The target was the UPF0102 protein BCL67_101168 from Actinomycetes, or possibly one domain of it: MRAKDVTGIVGEEIAAEYLSRQGHQVLERRWRGARGELDLITRDGAQLVAVEVKTRRGTGYGHPFEAITGPKLARLHRLLLEYCAAEHRMHDQRRVDVVAVVLSGSSAAHSAEHLIRGLEHLKDVG

The starting design was a 63-residue minibinder: SGSELLKRALQKLIQMAEDGEDVEEIKDLYEIVMLYFESKYGKKILEKQRKYIEELKRLLRQQ

A model of the two together, with the target as the first chain:
């Protein structure tokens, strides 16, 4: 088992709560398509949004998050289209967002208010 | 639900302990999980998952 599985659970929930506060409706968590999984699917007004959540521990403020590669982005769009077909939402506009969450380590986070070192929401990344 | 997500996180930590992964790594992740879930849902959610919390602590003491 990998530490990423554990931090992913926390990061995805942080992202979901953030997006809810931004007015998104969270529709799905870890939605599985035929050839992969979407971390979150939300609705933002008239748009269906596939949200890729990136979570790590440490000093993320000083390190840029890696951009989503072209092949990865295409895969996310394909999965979101698959969701649209399965849920009869083909008329909805689609977009892909990224939410990047940096968590502090336990020694630096002595309280919940210091747990999240950073959160960045990149809308419509391609 | 929050209780089920906490259970899932604790089960992953228990598996890491059973697999002999680094104890300090597991403790760090445990503290992150507990801080988040207690902050979001209150202490009652921790009591609902006491069985898994106790098992994890037992495994970490053996290390």
């Amino acid at each position: 088992m990998r530490a990423k599985d554990v931090t992913g659970i926390v990061g995805e929930e942080i992202a979901a709560e953030y997006l809810s506060r931004q007015g998104h409706q969270v529709l799905e968590r870890r939605w599985r398509g035929a050839r992969g999984e979407l971390d979150l699917i939300t609705r933002d007004g008239a748009q269906l949004v596939a949200v890729e959540v990136k979570t790590r521990r440490g000093t993320g403020y000083g390190h840029p998050f890696e951009a989503i590669t072209g092949p990865k982005l295409a895969r996310l769009h394909r999965l979101l289209l698959e969701y649209c077909a399965a849920e009869h939402r083909m008329h909805d506009q689609r977009r892909v967002d990224v939410v990047a969450v940096v968590l502090s380590g336990s020694s630096a986070a002595h309280s919940a208010e210091h747990l999240i070192r950073g959160l960045e929401h990149l809308k419509d990344v391609g | 639900s929050g209780s089920e997500l906490l259970k899932r996180a604790l089960q992953k930590l228990i598996q890491m302990a059973e697999d002999g992964e680094d104890v300090e790594e597991i403790k760090d992740l445990y503290e992150i999980v507990m801080l988040y879930f207690e902050s979001k849902y209150g202490k009652k959610i921790l009591e609902k998952q006491r069985k898994y919390i106790e098992e994890l602590k037992r495994l970490l003491r053996q290390q």

The site centred on the target's N-terminal helix, where nonpolar Ala3, Val6, Ile9, Val10 and Ile14 lay among charged Arg2, Asp5, Glu13 and Glu17. Both binder helices met this surface, and helix 2 also reached target Arg57 and the stretch from Ser106 to Leu115. All structures and binding changes here were computed with a model rather than measured.

## Step 1: Leu5Arg + Leu35Thr

Given Leu5Arg + Leu35Thr, the model expected improved binding. On helix 1, Arg5 gave up leucine's contact with target Ile9 and formed a salt bridge with target Glu13, despite nearing the like charge of target Arg29. On helix 2, the smaller Thr35 kept target Ser111 but lost Ala109. The new charge pair plausibly helped, although neither mutation was tried alone. Both entered the running best.

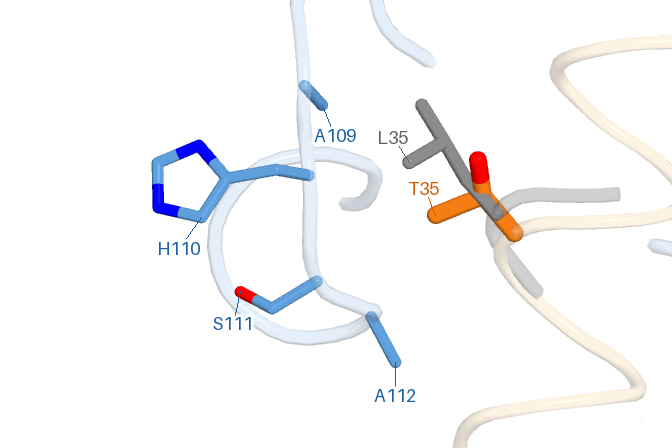
Leu35Thr, with the old side chain gray, the new one orange, and target Ala109, His110, Ser111 and Ala112 blue. These views use one predicted model apiece and draw its polar contacts as dashes; a bond that most other predictions lack is treated as absent in the text.

## Step 2: Lys12Ile

Lys12Ile improved predicted binding and was carried forward. On helix 1, lysine had lain against target Asp5, Val6 and Ile9, pairing its charge with Asp5. Isoleucine lost that salt bridge and rested on target Arg2, Asp5 and Val6. Nonpolar packing may have been worth more than an exposed charge pair, and removing a positive charge near target Arg2 may also have helped.

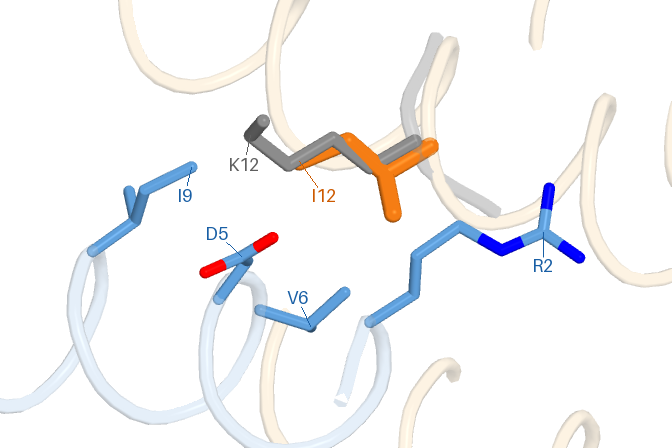
Lys12Ile beside target Arg2, Asp5, Val6 and Ile9.

## Step 3: Glu21Asp + Glu31Asn

The model classified Glu21Asp + Glu31Asn as affinity-neutral, and the running best stood. In the binder's loop, Asp21 preserved the salt bridge to target Arg2. On helix 2, where Glu31 had lacked a steady partner, Asn31 hydrogen-bonded to the target backbone at Ser107 and Ala109. Such bonds may only repay the cost of displacing water.

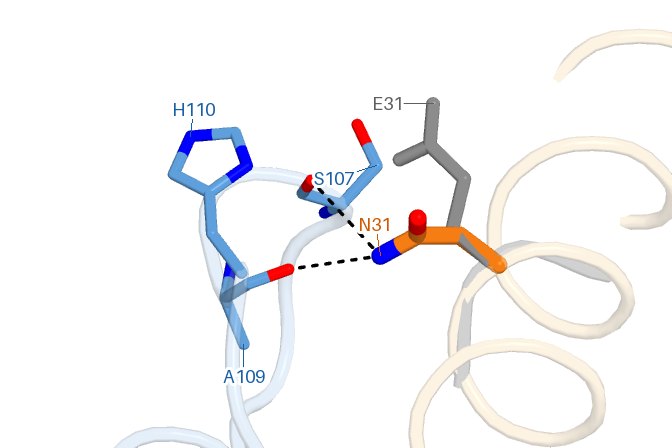
Glu31Asn with target Ser107, Ala109 and His110.

## Step 4: Gln15Glu

The predicted outcome of Gln15Glu was a complex of about the same stability, so it was not kept. Glutamine on helix 1 had only grazed target Arg2, whereas glutamate formed a salt bridge with it. That arginine already paired with binder Glu21, so another acid perhaps added little.

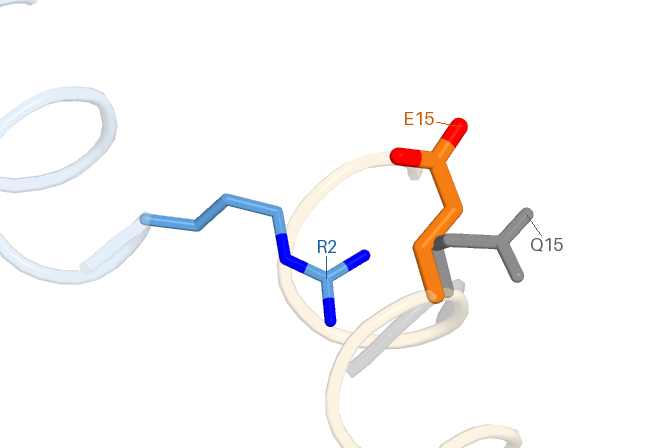
Gln15Glu next to target Arg2.

## Step 5: Leu13Tyr + Glu25Gln

The Leu13Tyr + Glu25Gln variant was predicted to bind far worse than the running best and was dropped. Leu13 on helix 1 had covered target Val6, and Glu25 on helix 2 had paired with target Arg57. The model could not place the variant reliably, leaving no new contacts to interpret. Crowding by tyrosine and loss of the charge were both possible causes.

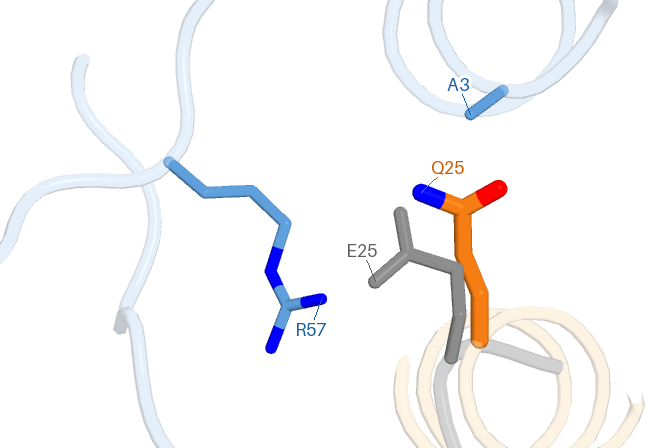
Glu25Gln with target Ala3 and Arg57.

## Step 6: Ala9Ile + Ile12Glu

Given Ala9Ile + Ile12Glu, the model expected greatly diminished binding, and neither was retained. Glu12 gained a salt bridge to target Arg2 but put a negative charge beside target Asp5. The enlarged binder residue 9 touched target Val6 as well as Ile9, while binder Arg8 and Phe37 lost target Ile9 and binder Ile32 lost target Val10. Repulsion, a wedging effect on helix 1, or both could explain the result.

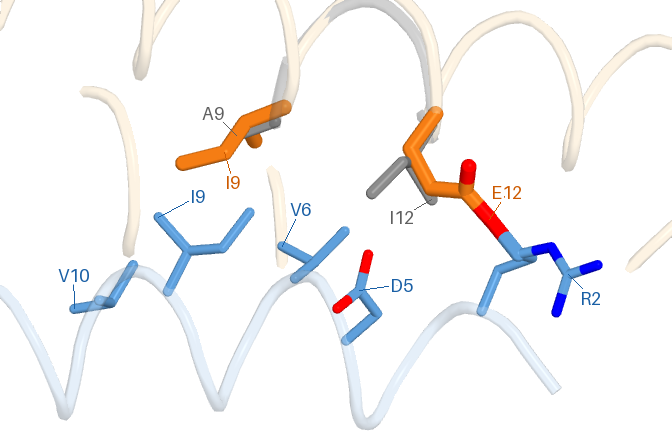
Ala9Ile + Ile12Glu against target Arg2, Asp5, Val6, Ile9 and Val10.

## Step 7: Gly2Ala + Glu21Asp

Gly2Ala + Glu21Asp had no appreciable effect on predicted binding and was set aside. At the start of helix 1, Gly2 had scarcely reached target Glu13, and alanine found no lasting contact. Asp21 again held target Arg2, suggesting that either acid suited the loop.

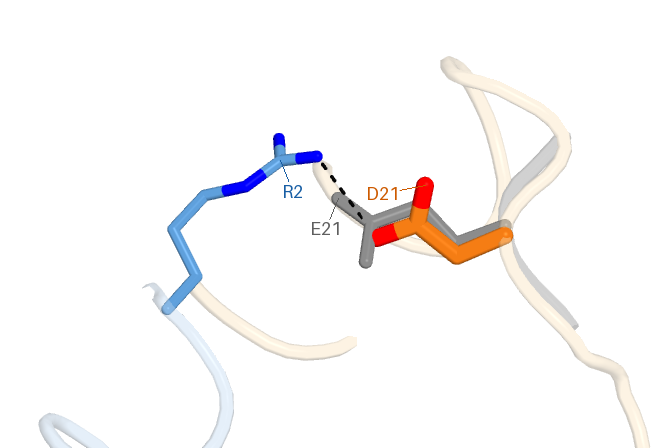
Glu21Asp beside target Arg2.

## Step 8: Leu29Asp + Tyr36Met

The model classified Leu29Asp + Tyr36Met as strongly affinity-reducing, and it was discarded. Leu29 on helix 2 had nestled against target Ala3, Val6 and Arg57. Aspartate replaced this packing with a salt bridge to Arg57, while binder Glu25 lost its own. Met36 kept tyrosine's packing partners but not its hydrogen bond to the target Glu13 backbone. Placing a charge in the nonpolar setting of position 29 seemed the likelier cost.

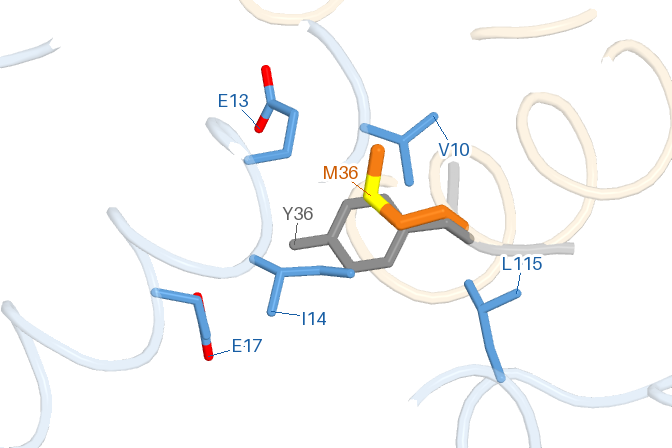
Tyr36Met among target Val10, Glu13, Ile14, Glu17 and Leu115.

## Step 9: Tyr36Ile + Lys40Ile

The predicted outcome of Tyr36Ile + Lys40Ile was a more stable complex, which became the running best. Ile36 kept target Val10 and Ile14 and exchanged Glu13 and Leu115 for Ala112 and Ile116, while binder Thr35 picked up target Leu115. A turn further along helix 2, Ile40 lay against target Glu13 and Glu17 without lysine's salt bridge to Glu17. A better nonpolar fit apparently outweighed losing that bridge and tyrosine's hydrogen bond, though the credit belonged to the pair.

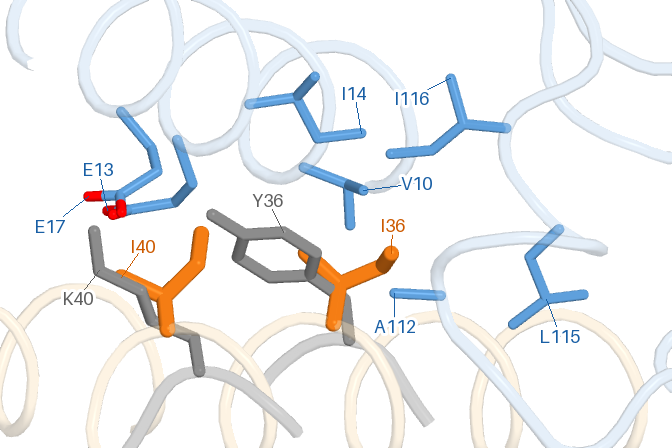
Tyr36Ile + Lys40Ile with target Val10, Glu13, Ile14, Glu17, Ala112, Leu115 and Ile116.

## Step 10: Ala9Phe + Ile40Arg

Against the running best, the model judged the Ala9Phe + Ile40Arg variant's binding far worse, and it was rejected. Phe9 shifted from target Ile9 to Val6. Arg40 lost target Glu13 and touched Glu17 without forming a salt bridge. As in step 6, binder Arg8 and Phe37 came away from target Ile9, hinting that bulk at binder position 9 pried the helices apart, although neither step isolated it.

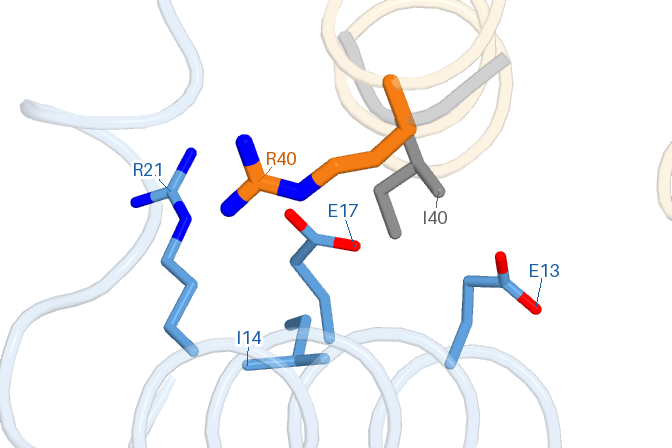
Ile40Arg near target Glu13, Ile14, Glu17 and Arg21.

## Step 11: Arg8Gln + Ile32Met

Given Arg8Gln + Ile32Met, the model expected essentially unaltered binding, so the running best stayed. Gln8 on helix 1 lost most of arginine's contact with target Ile9. Met32 on helix 2 kept target Val10, traded Leu115 for Arg57 and made a backbone hydrogen bond to Ser107. Elsewhere, binder Arg5 gained a salt bridge and binder Glu25 lost one, so the changes may have cancelled.

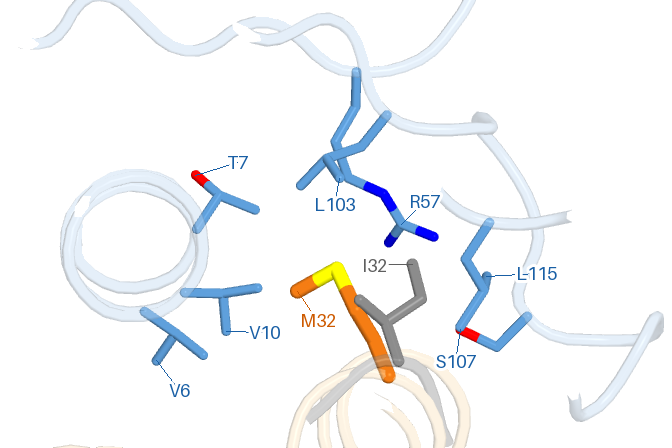
Ile32Met amid target Val10, Arg57, Leu103, Ser107 and Leu115.

## Step 12: Leu29Asp + Val33Tyr

Leu29Asp + Val33Tyr sharply weakened predicted binding and was dropped. Where Val33 on helix 2 had merely brushed target Val6 and Val10, tyrosine pressed against both and hydrogen-bonded to Thr7. Asp29, however, again lost leucine's packing and took target Arg57 from binder Glu25. Two large losses now implicated Asp29, although the bulky tyrosine could have contributed.

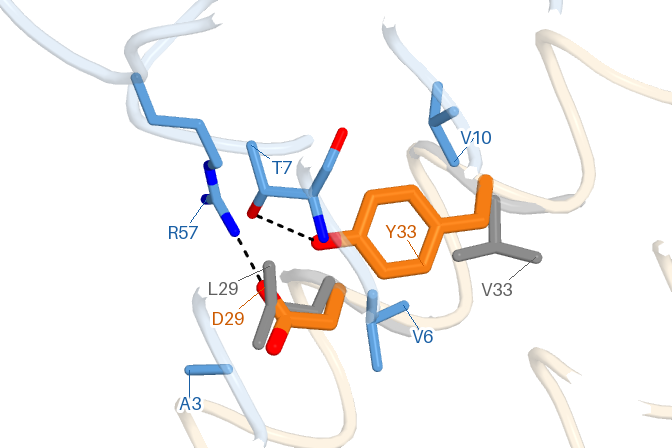
Leu29Asp + Val33Tyr facing target Ala3, Val6, Thr7, Val10 and Arg57.

## Step 13: Glu21Asp + Ile32Lys

The computed classification of Glu21Asp + Ile32Lys was affinity-neutral, and it was not adopted. Asp21 still paired with target Arg2. Lys32 left target Val10, lay along Arg57, Leu103 and Leu115, and hydrogen-bonded to the Ser104 backbone. Its hydrocarbon stem probably stood in for isoleucine while its tip found a polar partner.

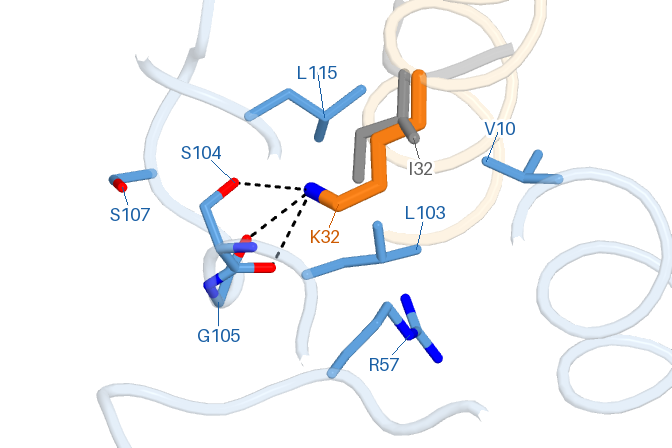
Ile32Lys with target Val10, Arg57, Leu103, Ser104 and Leu115.

## Step 14: Asp28Glu + Glu31Asp

Asp28Glu + Glu31Asp left the modelled complex about as stable as before and was not kept. Both helix 2 acids lost target Ser107, with Glu28 moving to Gly105 and Asp31 just skimming Leu115. New contacts from binder Ile32 to target Arg57, and from binder Ile36 to target Leu115, may have compensated.

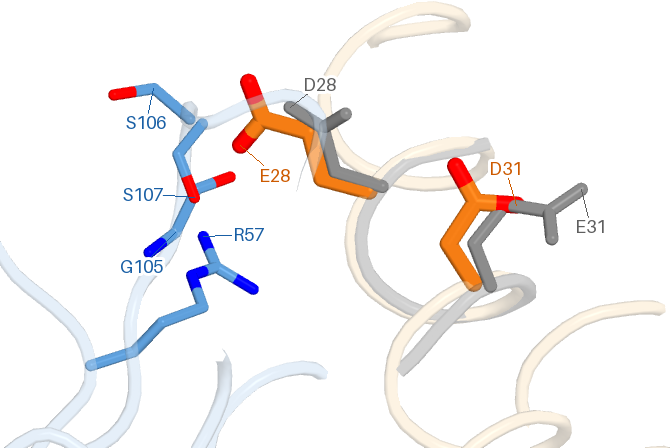
Asp28Glu + Glu31Asp beside target Arg57, Gly105, Ser106 and Ser107.

## Step 15: Asp28Glu

The Asp28Glu variant's predicted binding was equivalent to that of the running best, which stood. The longer acid exchanged a hydrogen bond to target Ser107 for a salt bridge to Arg57, and binder Ile32 shifted from target Leu115 to Arg57. One polar partner seemed as useful as the other.

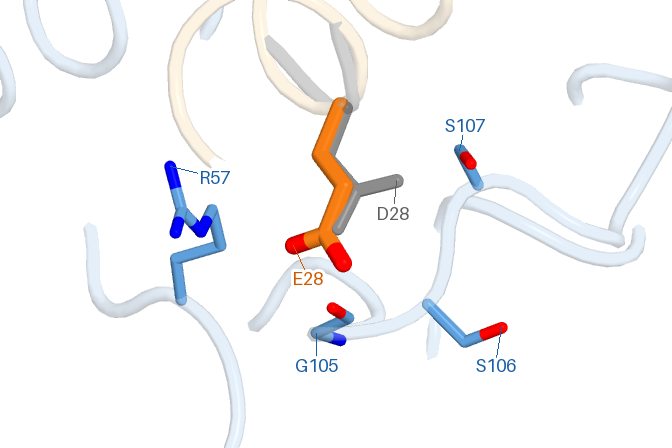
Asp28Glu near target Arg57, Gly105, Ser106 and Ser107.

## Step 16: Leu29Met + Thr35Ser

Given Leu29Met + Thr35Ser, the model expected much the same binding, and neither was carried forward. Met29 retained only target Ala3, while Ser35 swapped packing against target Ser111 and Leu115 for a hydrogen bond to the Ala112 backbone. Since reduced packing was tolerated here, the trouble with Asp29 may have been chiefly its charge.

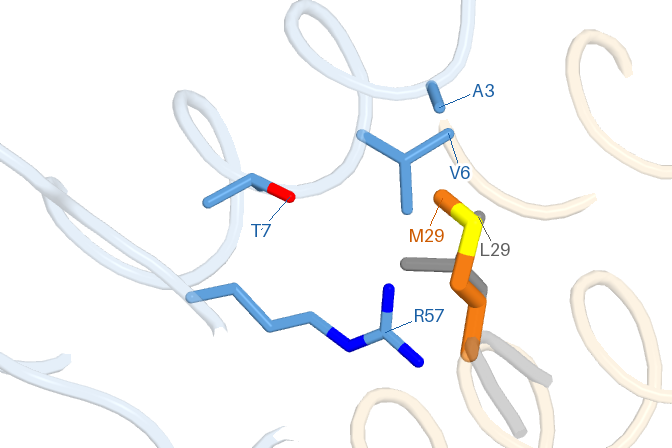
Leu29Met with target Ala3, Val6, Thr7 and Arg57.

## Step 17: Gln15Glu

Gln15Glu, now made on the newer running best, had little effect on predicted binding and was left out. This time glutamate, like glutamine, hardly reached target Arg2. The salt bridge of step 4 was thus probably a marginal one.

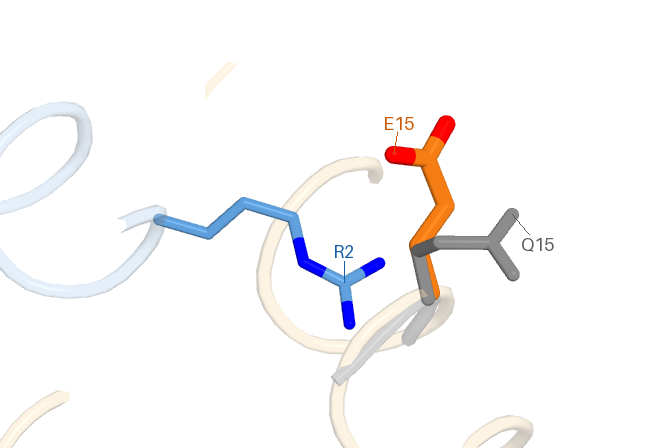
Gln15Glu alongside target Arg2.

## Step 18: Val33Ile

The model classed Val33Ile as affinity-neutral, so valine stayed. The extra carbon turned glancing contacts with target Val6 and Val10 into firmer packing on Val6 alone. There appeared to be room for it, but little to gain.

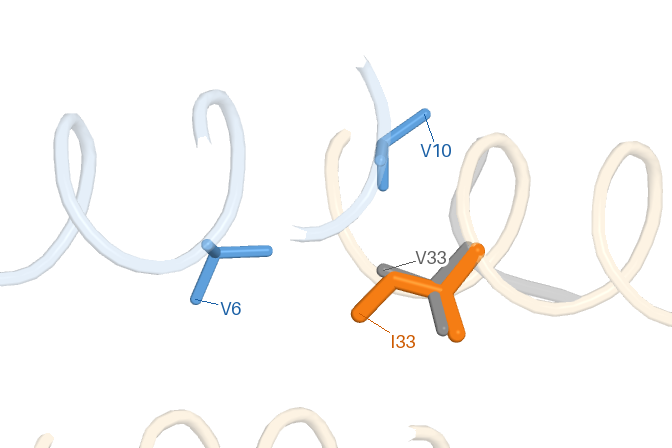
Val33Ile opposite target Val6 and Val10.

## Step 19: Glu31Asp + Thr35Met

The predicted outcome of Glu31Asp + Thr35Met was unchanged stability, and the running best remained. Asp31 added a hydrogen bond to target Ser107, and Met35 reached target His110 in addition to Ser111 and Leu115. The contacts did not explain why these additions brought no benefit.

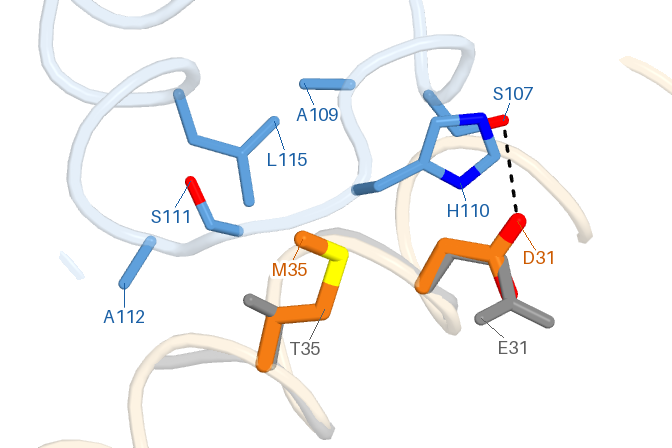
Glu31Asp + Thr35Met along target Ser107, His110, Ser111 and Leu115.

## The final design

The best design was that of step 9, carrying Leu5Arg + Lys12Ile + Leu35Thr + Tyr36Ile + Lys40Ile, and it was predicted to bind far better than the start.

Its sequence was: SGSERLKRALQILIQMAEDGEDVEEIKDLYEIVMTIFESIYGKKILEKQRKYIEELKRLLRQQ

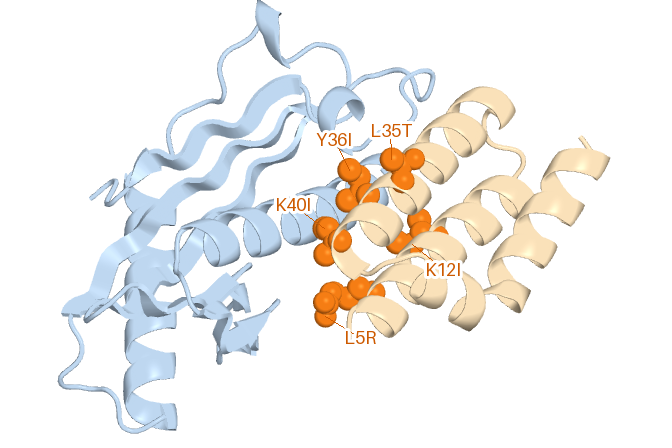
The final complex, with the target pale blue, the binder pale orange and side chains that differ from the start as orange spheres.

## What the target wanted

The predictions favored an aliphatic binder face along the target's N-terminal helix. Binder Ile12, Leu13 and Leu29 surrounded target Val6, binder Ile36 covered target Val10 and Ile14, and binder Ile40 lay across target Glu13 and Glu17. Only the gain from Ile12 was isolated, since Ile36 came with Ile40, and Arg5 with Thr35. Complementary charges bordered this face, with binder Arg5 meeting target Glu13, an acid at binder position 21 meeting target Arg2, and binder Glu25 meeting target Arg57.

Binder positions 15, 28, 31 and 32 tolerated the substitutions tried, but new polar contacts there brought no predicted gain. Every large loss involved paired mutations, so the cautions were inferences. The predictions favored keeping binder position 9 small and position 29 nonpolar, and avoiding an acid at 12, arginine at 40, tyrosine at 13 or 33, and removal of the charge at 25.